Researcher: The target is the probable chemoreceptor glutamine deamidase CheD from Desulfohalobium retbaense: MSVKVLGVGDMAVSRCPSDVLATYALGSCVGVALVDSYRCMAGLAHVALPDSRINPQKGQEQPGYFADTALEALLKEMAPADARLHPATYDVYLVGGADLRLPNDVFQIGRANLNRLDELFKYYGVRVAARDVGGTRSRTLKLFVGTGTLHLSTPGLPVRALQ

The starting design is a 77-residue minibinder: MSKKFKDKNKKKEIDEQLDALEKKLKKLKKKKGKKDKKFIKVLELYVTADDLAYNAEDYPEYYERVLKILKEALKLV

Co-folded model of the target and the binder:
Amino acid sequence: MSVKVLGVGDMAVSRCPSDVLATYALGSCVGVALVDSYRCMAGLAHVALPDSRINPQKGQEQPGYFADTALEALLKEMAPADARLHPATYDVYLVGGADLRLPNDVFQIGRANLNRLDELFKYYGVRVAARDVGGTRSRTLKLFVGTGTLHLSTPGLPVRALQ
Amino acid sequence: MSKKFKDKNKKKEIDEQLDALEKKLKKLKKKKGKKDKKFIKVLELYVTADDLAYNAEDYPEYYERVLKILKEALKLV
Repeated sequence: MSVKVLGVGDMAVSRCPSDVLATYALGSCVGVALVDSYRCMAGLAHVALPDSRINPQKGQEQPGYFADTALEALLKEMAPADARLHPATYDVYLVGGADLRLPNDVFQIGRANLNRLDELFKYYGVRVAARDVGGTRSRTLKLFVGTGTLHLSTPGLPVRALQ
Repeated sequence: MSKKFKDKNKKKEIDEQLDALEKKLKKLKKKKGKKDKKFIKVLELYVTADDLAYNAEDYPEYYERVLKILKEALKLV
């Protein structure tokens, strides 16, 4: 078993049933998790900003940093080897996107990330299975590749499954 | 820094610097626009620092990373 810890702009995909993909203390960043219910396979990205067009070179070097490059890279890495036989089915989970600097969050980075991801989900035709987003608290996410389950923890609250 | 502790002075320092940087970043956006290369660079540094700051109270190594990022960002504004 290994725990792969993802920092800001990191992403990973795993087919190893004993792997845990984790990202801690999501603030305005968004944890984007994809689970393939037909293959024991999952991916996670720690997205910082919505649009790679502001810095295309960073999007190329660190695709997980931007919502658009992160989702594209996750979908590409998780694509089935024979898409004609197994239609790609991805459950998508979103965690984070908080506004921790209220009351005057002039940049609304959490909201901007979530809005861009919603546009991208429509574009790619992927299904959002669950979300725990917004608010003013950080979230820590652990994705268990073997079961396709997500555990969420927030300060002051018990750990819970996200489904 | 090898020990875990809560340090209200370090948390306060980080919050004050994030607030100062946010104000300068707002002014820079208004003056130069959201496509300006300097604005984008500082925004990326701000987002990284803000996201990591949540761990700084509990883990001294995150505190040092946040301060280093903030120092770089404040030099650009």

How does it sit?

Modeller: Every structure and binding effect here is predicted, and none is measured. The binder's helix 2 lies across the target's loops, with Asp51 hydrogen bonding to the target's Gly27 backbone and His46. Binder Val47 rests on target Ala48, Leu49 and Ile109, while helix 1 covers target Val106 and Phe107.

Researcher: What happens with Leu43Ala, Tyr46Phe, Leu52Phe and Ala53Leu together?

Modeller: Binder Leu43 grazes target Leu49 and Ile109, Tyr46 grazes target Arg101, Phe107 and Ile109, and the others make no lasting contact. The modelled interaction gets weaker. The variant has no reliable placement, so the contacts cannot identify the cause.

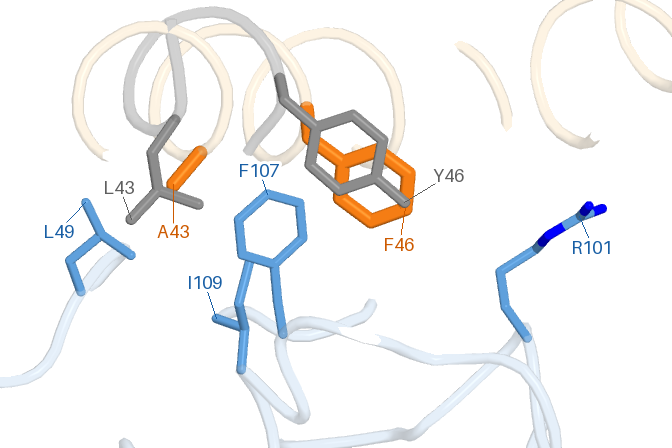
Tyr46Phe and Leu43Ala near target Leu49, Arg101, Phe107 and Ile109, with old side chains gray, new ones orange and target residues blue. Dashes in these pictures mark polar contacts in a single prediction; the description keeps to bonds found in a majority of the models.

Researcher: And Asp15Met, Leu18Tyr, Lys29Leu and Leu43Phe?

Modeller: Binder Asp15 and Leu18 brush target Arg101, Lys29 brushes Phe107, and Leu43 brushes Leu49 and Ile109. The modelled interaction is essentially unchanged. Met15 and Tyr18 pack on target Arg101, and Phe43 on target Leu49, Ile54 and Phe107, but the added contact brings no net gain.

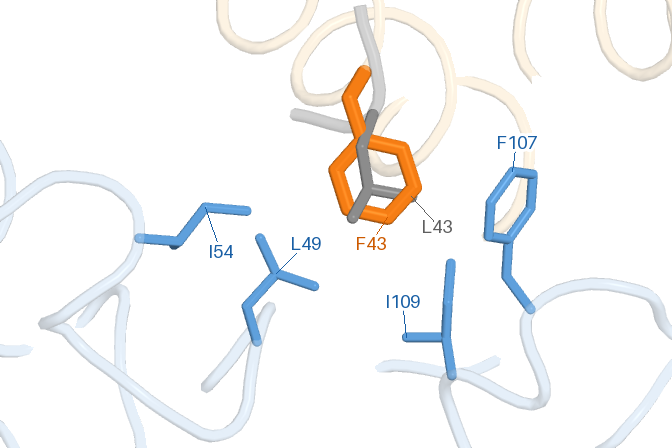
Leu43Phe beside target Leu49, Ile54, Phe107 and Ile109.

Researcher: What about Asp51Phe alone?

Modeller: Besides its hydrogen bonds, binder Asp51 packs on target Val8 and Cys29. The modelled interaction becomes much weaker, with no dependable pose. A bulky ring that cannot hydrogen bond probably suits this polar spot poorly.

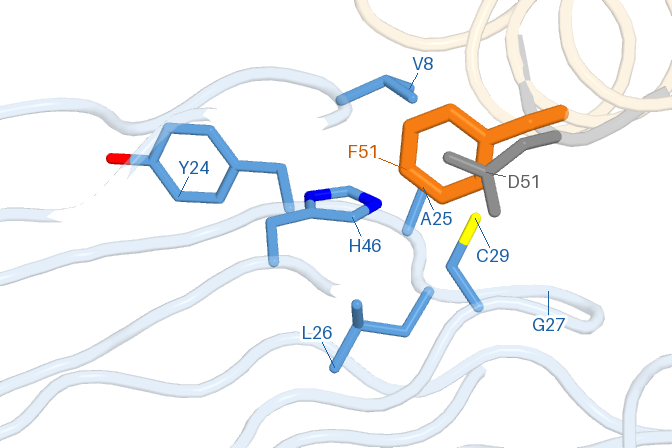
Asp51Phe, laid onto the earlier pose, near target Val8, Gly27, Cys29 and His46.

Researcher: How does Leu25Glu fare?

Modeller: Binder Leu25 lies against target Phe107. This mutation weakens the modelled interaction and leaves the placement uncertain. A carboxylate is likely a poor partner for that ring, since shielding a charge from water is costly.

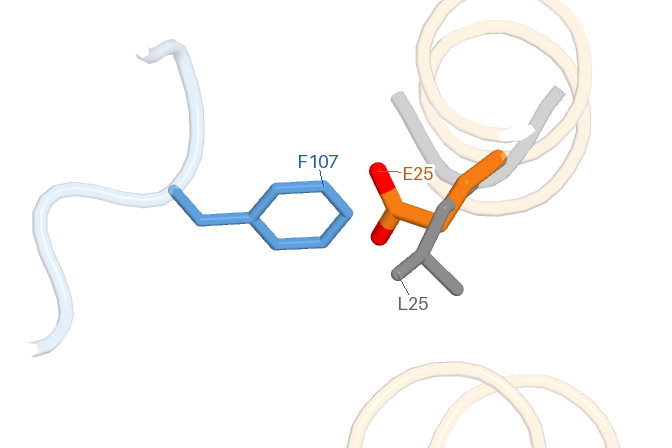
Leu25Glu beside target Phe107.

Researcher: What does Tyr54Ile do?

Modeller: Binder Tyr54 packs on target Leu100 and Ser138. The modelled interaction gets stronger, and this variant becomes the parent sequence. Isoleucine keeps both partners and adds target Ala25, while binder Thr48 and Leu52 settle on target Val8. The smaller, branched side chain may let the helix seat more closely.

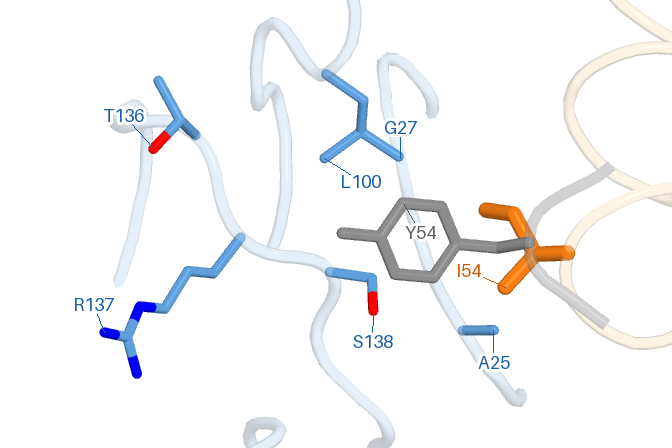
Tyr54Ile near target Ala25, Leu100 and Ser138.

Researcher: And Thr48Ser on that parent?

Modeller: Binder Thr48 packs on target Val8 and hydrogen bonds to Tyr65. A weaker modelled interaction results. Serine only skims both, suggesting that threonine's methyl group supplies packing and helps position the hydroxyl.

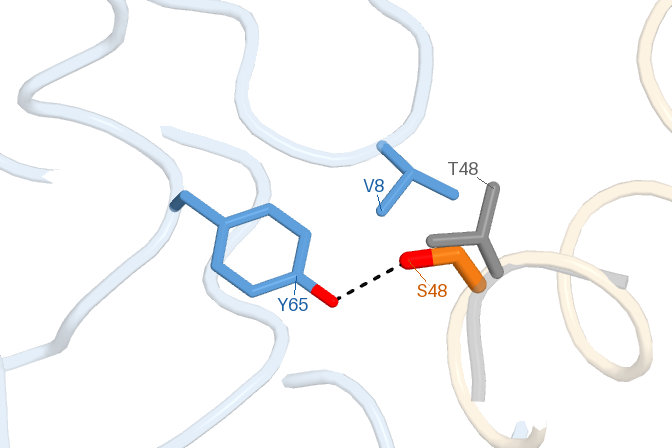
Thr48Ser with target Val8 and Tyr65.

Researcher: What about Glu22Asp?

Modeller: In this parent, binder Glu22 forms a salt bridge with target Arg101. Here the modelled interaction weakens. Aspartate merely brushes target Asn104, Val106 and Phe107, and some helix 2 contacts rearrange. It probably carries the charge without the reach to pair it.

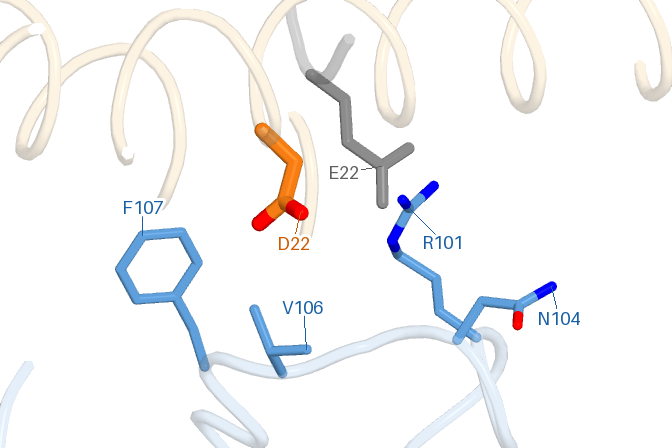
Glu22Asp near target Arg101, Asn104, Val106 and Phe107.

Researcher: Suppose Leu18Phe, Leu25Met, Leu43Ile and Ile54Thr come together?

Modeller: Binder Leu18 grazes target Arg101, Leu25 packs on Phe107, and Leu43 grazes Ile109. Binder Ile54 contacts target Ala25, Leu100 and Ser138. The modelled interaction stays about level, so the parent is kept. Phe18 and Ile43 pack more fully and Met25 holds target Phe107, but Thr54 retains only target Ala25. Gains and losses may cancel.

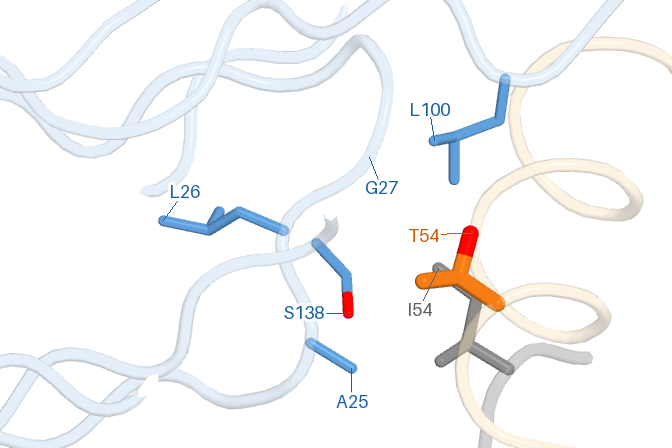
Ile54Thr near target Ala25, Leu100 and Ser138.

Researcher: What does Asp51Glu do?

Modeller: Binder Asp51 sits against target Val8 and Cys29 and hydrogen bonds to His46. The modelled interaction becomes much stronger, making this the parent sequence. Glutamate keeps the His46 bond and adds bonds to the backbone of target Gly27 and Ser28. Engaging that loop's backbone more fully is the likely benefit.

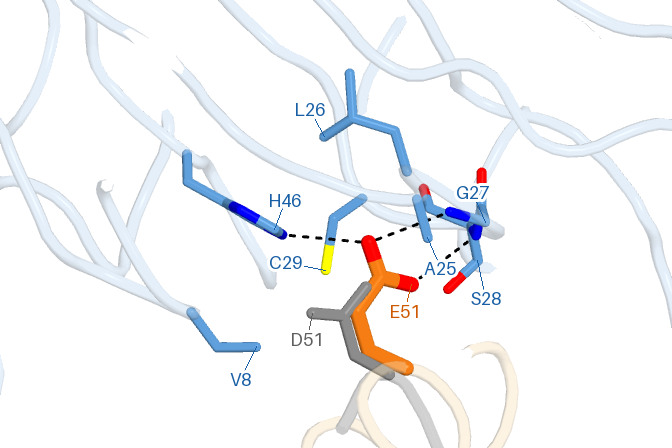
Asp51Glu with target Gly27, Ser28, Cys29 and His46.

Researcher: How about Glu22Ser, Ile40Phe and Glu57Gln?

Modeller: Binder Glu22 pairs with target Arg101 and touches Phe107, Ile40 packs on the target's Ile54, and Glu57 has no regular partner. Together they strengthen the modelled interaction, and all are carried forward.

The pose shifts. Ser22 hydrogen bonds to the backbone of target Asn104 and Val106, so the Arg101 bridge appears replaceable. Phe40 spreads over target Ile54, Asn55, Lys58 and Phe66, and Gln57 meets target Leu100 and bonds to the Thr136 backbone. Helix 1 also gains target Leu102. No single mutation can take the credit.

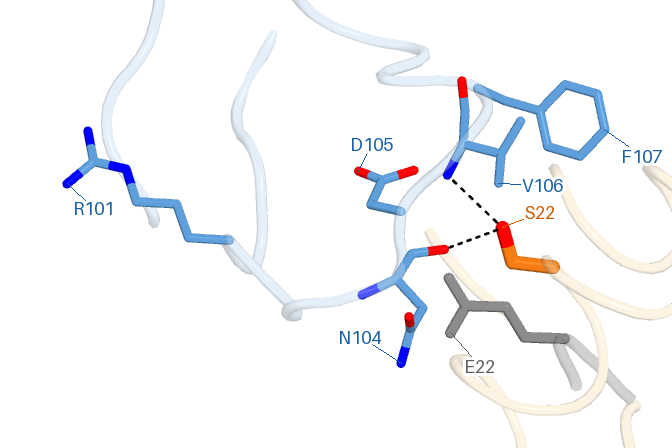
Glu22Ser near target Arg101, Asn104, Val106 and Phe107.

Researcher: And Ser22Thr, Leu43Ala and Glu44Ser?

Modeller: Binder Ser22 has those backbone bonds, Leu43 packs on target Leu49, and Glu44 forms a salt bridge with target Lys58. The modelled interaction is far weaker. Thr22 packs on target Phe107 instead, Ala43 loses contact, and Ser44 just reaches target Tyr65. Any of these losses could contribute.

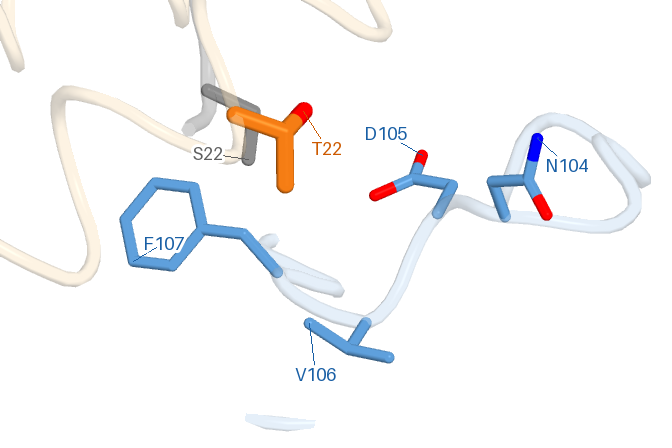
Ser22Thr beside target Asn104, Val106 and Phe107.

Researcher: What about Asn55Asp?

Modeller: Binder Asn55 packs on target Ala25 and hydrogen bonds to its backbone and to Ser138. There is little change in the modelled interaction, and the parent stays. Aspartate loses the backbone bond but keeps the packing and the Ser138 bond, which may be enough.

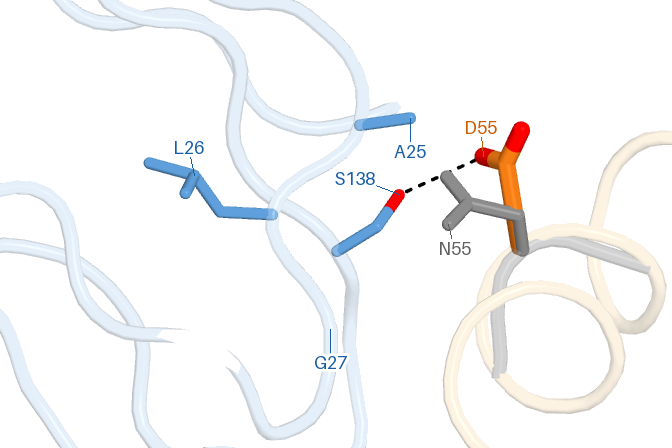
Asn55Asp with target Ala25 and Ser138.

Researcher: How do Lys23Tyr, Leu25Ile, Glu44Asp and Asn55Leu fare?

Modeller: Binder Lys23 rests on target Asn104, Leu25 on Phe107, Glu44 pairs with Lys58, and Asn55 bonds to Ala25 and Ser138. The modelled interaction weakens sharply. The pose moves, Tyr23, Ile25 and Leu55 lose contact, and Asp44 bonds to target Tyr65 instead. Helix 1 lets go of target Leu102 and Asn104, which plausibly contributes, though the mutations cannot be separated.

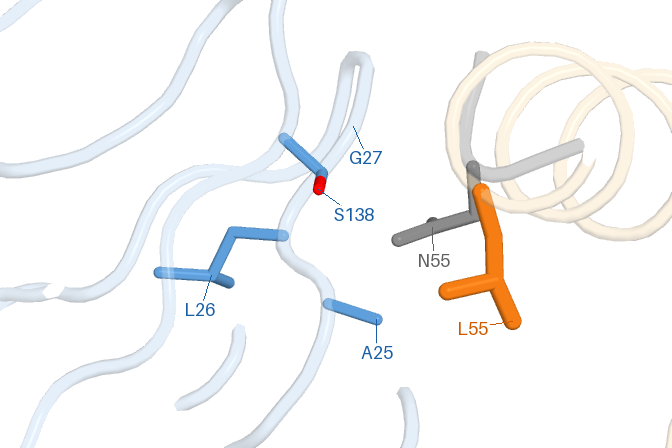
Asn55Leu near target Ala25, Gly27 and Ser138.

Researcher: And Leu18Gln, Asp50Asn and Ile54Val?

Modeller: Binder Leu18 packs on target Leu102, and Asp50 bonds to target Ser28 and touches Ile109. Binder Ile54 now nestles among target Gly27, Ser28, Ala98, Leu100, Arg137 and Ser138. The modelled interaction comes out weaker. Gln18 still touches target Leu102, Asn50 trades its partners for Leu100, and Val54 keeps only Gly27, Leu100 and Ser138. Looser packing and the lost bond are both possible causes.

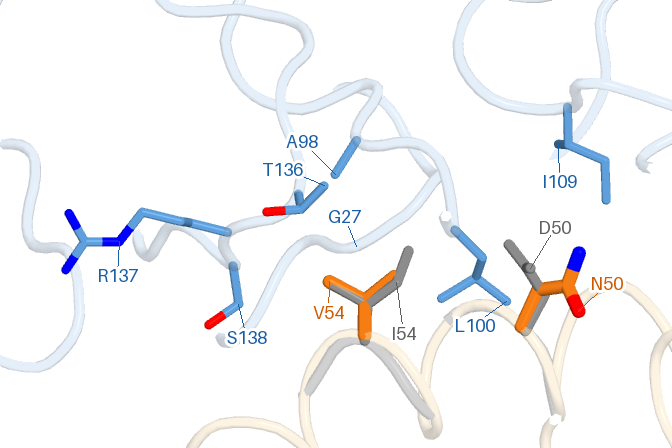
Ile54Val and Asp50Asn near target Gly27, Ala98, Leu100, Ile109 and Ser138.

Researcher: What does Asp19Glu do?

Modeller: Binder Asp19 packs on target Pro103 and Asn104, hydrogen bonding to the latter's side chain and backbone. The modelled interaction holds about steady, and the mutation is not kept. Glutamate gives up those bonds but reaches target Leu102, perhaps an even trade.

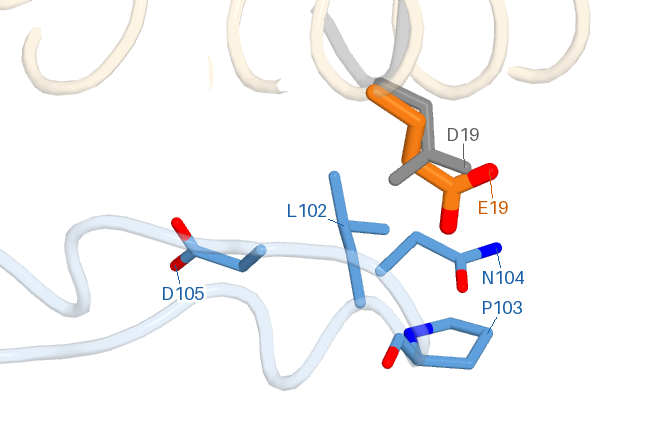
Asp19Glu beside target Leu102, Pro103 and Asn104.

Researcher: What about Ser22Arg, Glu44Asp, Val47Leu and Asp58Trp?

Modeller: Binder Ser22 bonds to the target's Asn104 and Val106 backbone, and Val47 packs on target Leu49 and Ile109. Binder Glu44 and Asp58 form salt bridges with target Lys58 and Arg137, respectively. The modelled interaction gets much weaker. In a shifted pose, Arg22 lies near the like-charged target Arg101, Leu47 loses target Ile109, and both bridges disappear. Repulsion and lost pairing probably outweigh the new bridges that binder Asp15 and Asp50 make to Arg101.

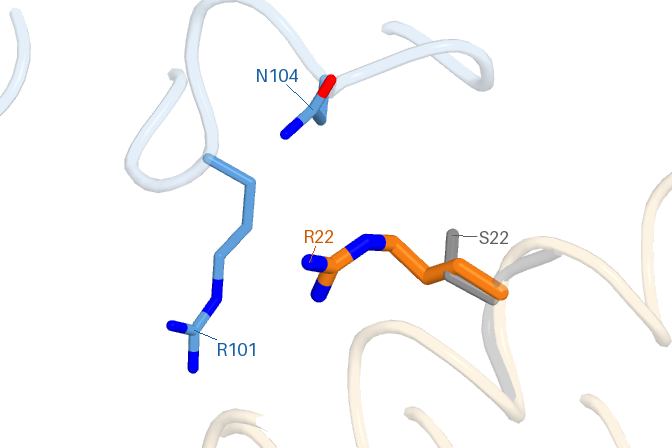
Ser22Arg near target Arg101 and Asn104, with the old binder laid onto the new pose.

Researcher: And Glu51Asn?

Modeller: Binder Glu51 hydrogen bonds to target His46 and the backbone of Gly27, Ser28 and Cys29. The modelled interaction is about as strong as before, so the parent stands. Asparagine loses His46 but keeps the backbone bonds and adds one to target Ala25. Backbone hydrogen bonding therefore seems to matter more here than charge or length.

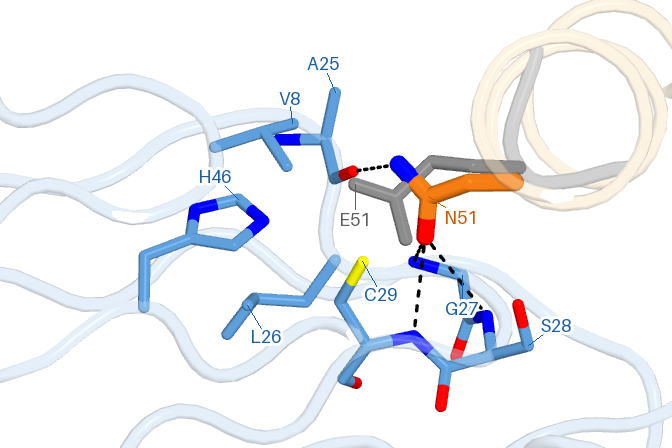
Glu51Asn with target Ala25, Gly27, Ser28, Cys29 and His46.

Researcher: What if Asp19Glu, Lys34Glu, Glu51Asn and Asn55Asp are combined?

Modeller: Binder Lys34, in a loop, grazes the target's Ile54. Binder Asp19 bonds to target Asn104, Glu51 to His46 and the Gly27 loop, and Asn55 to Ala25 and Ser138. The modelled interaction gets stronger, and all four are kept.

Glu34 packs on target Ile54, Glu19 reaches Leu102 while bonding to the Asn104 backbone, and Asn51 and Asp55 behave as they do singly. Three of these mutations are neutral alone, but Lys34Glu is never isolated, so either it or the combination could be responsible.

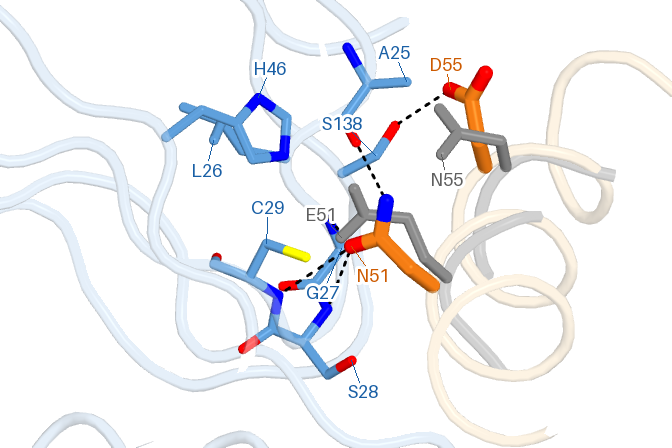
Glu51Asn and Asn55Asp near target Ala25, Gly27, Ser28, Cys29 and Ser138.

Researcher: Which design is best overall?

Modeller: That variant, which has a confidently predicted interface and a far stronger modelled interaction than the start: MSKKFKDKNKKKEIDEQLEALSKKLKKLKKKKGEKDKKFFKVLELYVTADNLAIDAQDYPEYYERVLKILKEALKLV

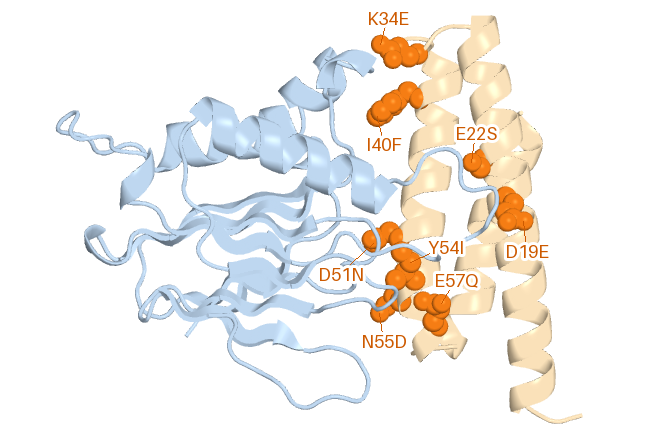
The final complex, target pale blue and binder pale orange, with side chains that differ from the start as orange spheres.

Researcher: So what does this target want from a binder?

Modeller: The predictions favor glutamate or asparagine at binder position 51, hydrogen bonding to the target's backbone from Gly27 to Cys29, and isoleucine at 54 against target Leu100 and Ser138. They also favor threonine over serine at 48 and a nonpolar residue at 25 against target Phe107. Position 55 accepts asparagine or aspartate facing target Ser138.

Evidence from combined mutations, which is less certain, supports binder Ser22 against the target's backbone near Val106, Phe40 on the target's Ile54 and Phe66, and Gln57 by target Thr136. It also supports keeping binder Leu43 and Val47 on target Leu49, and Glu44 and Asp58 paired with target Lys58 and Arg137.

The predictions argue against phenylalanine at 51, glutamate at 25 and aspartate at 22, and more tentatively against arginine at 22 or shorter side chains at 44.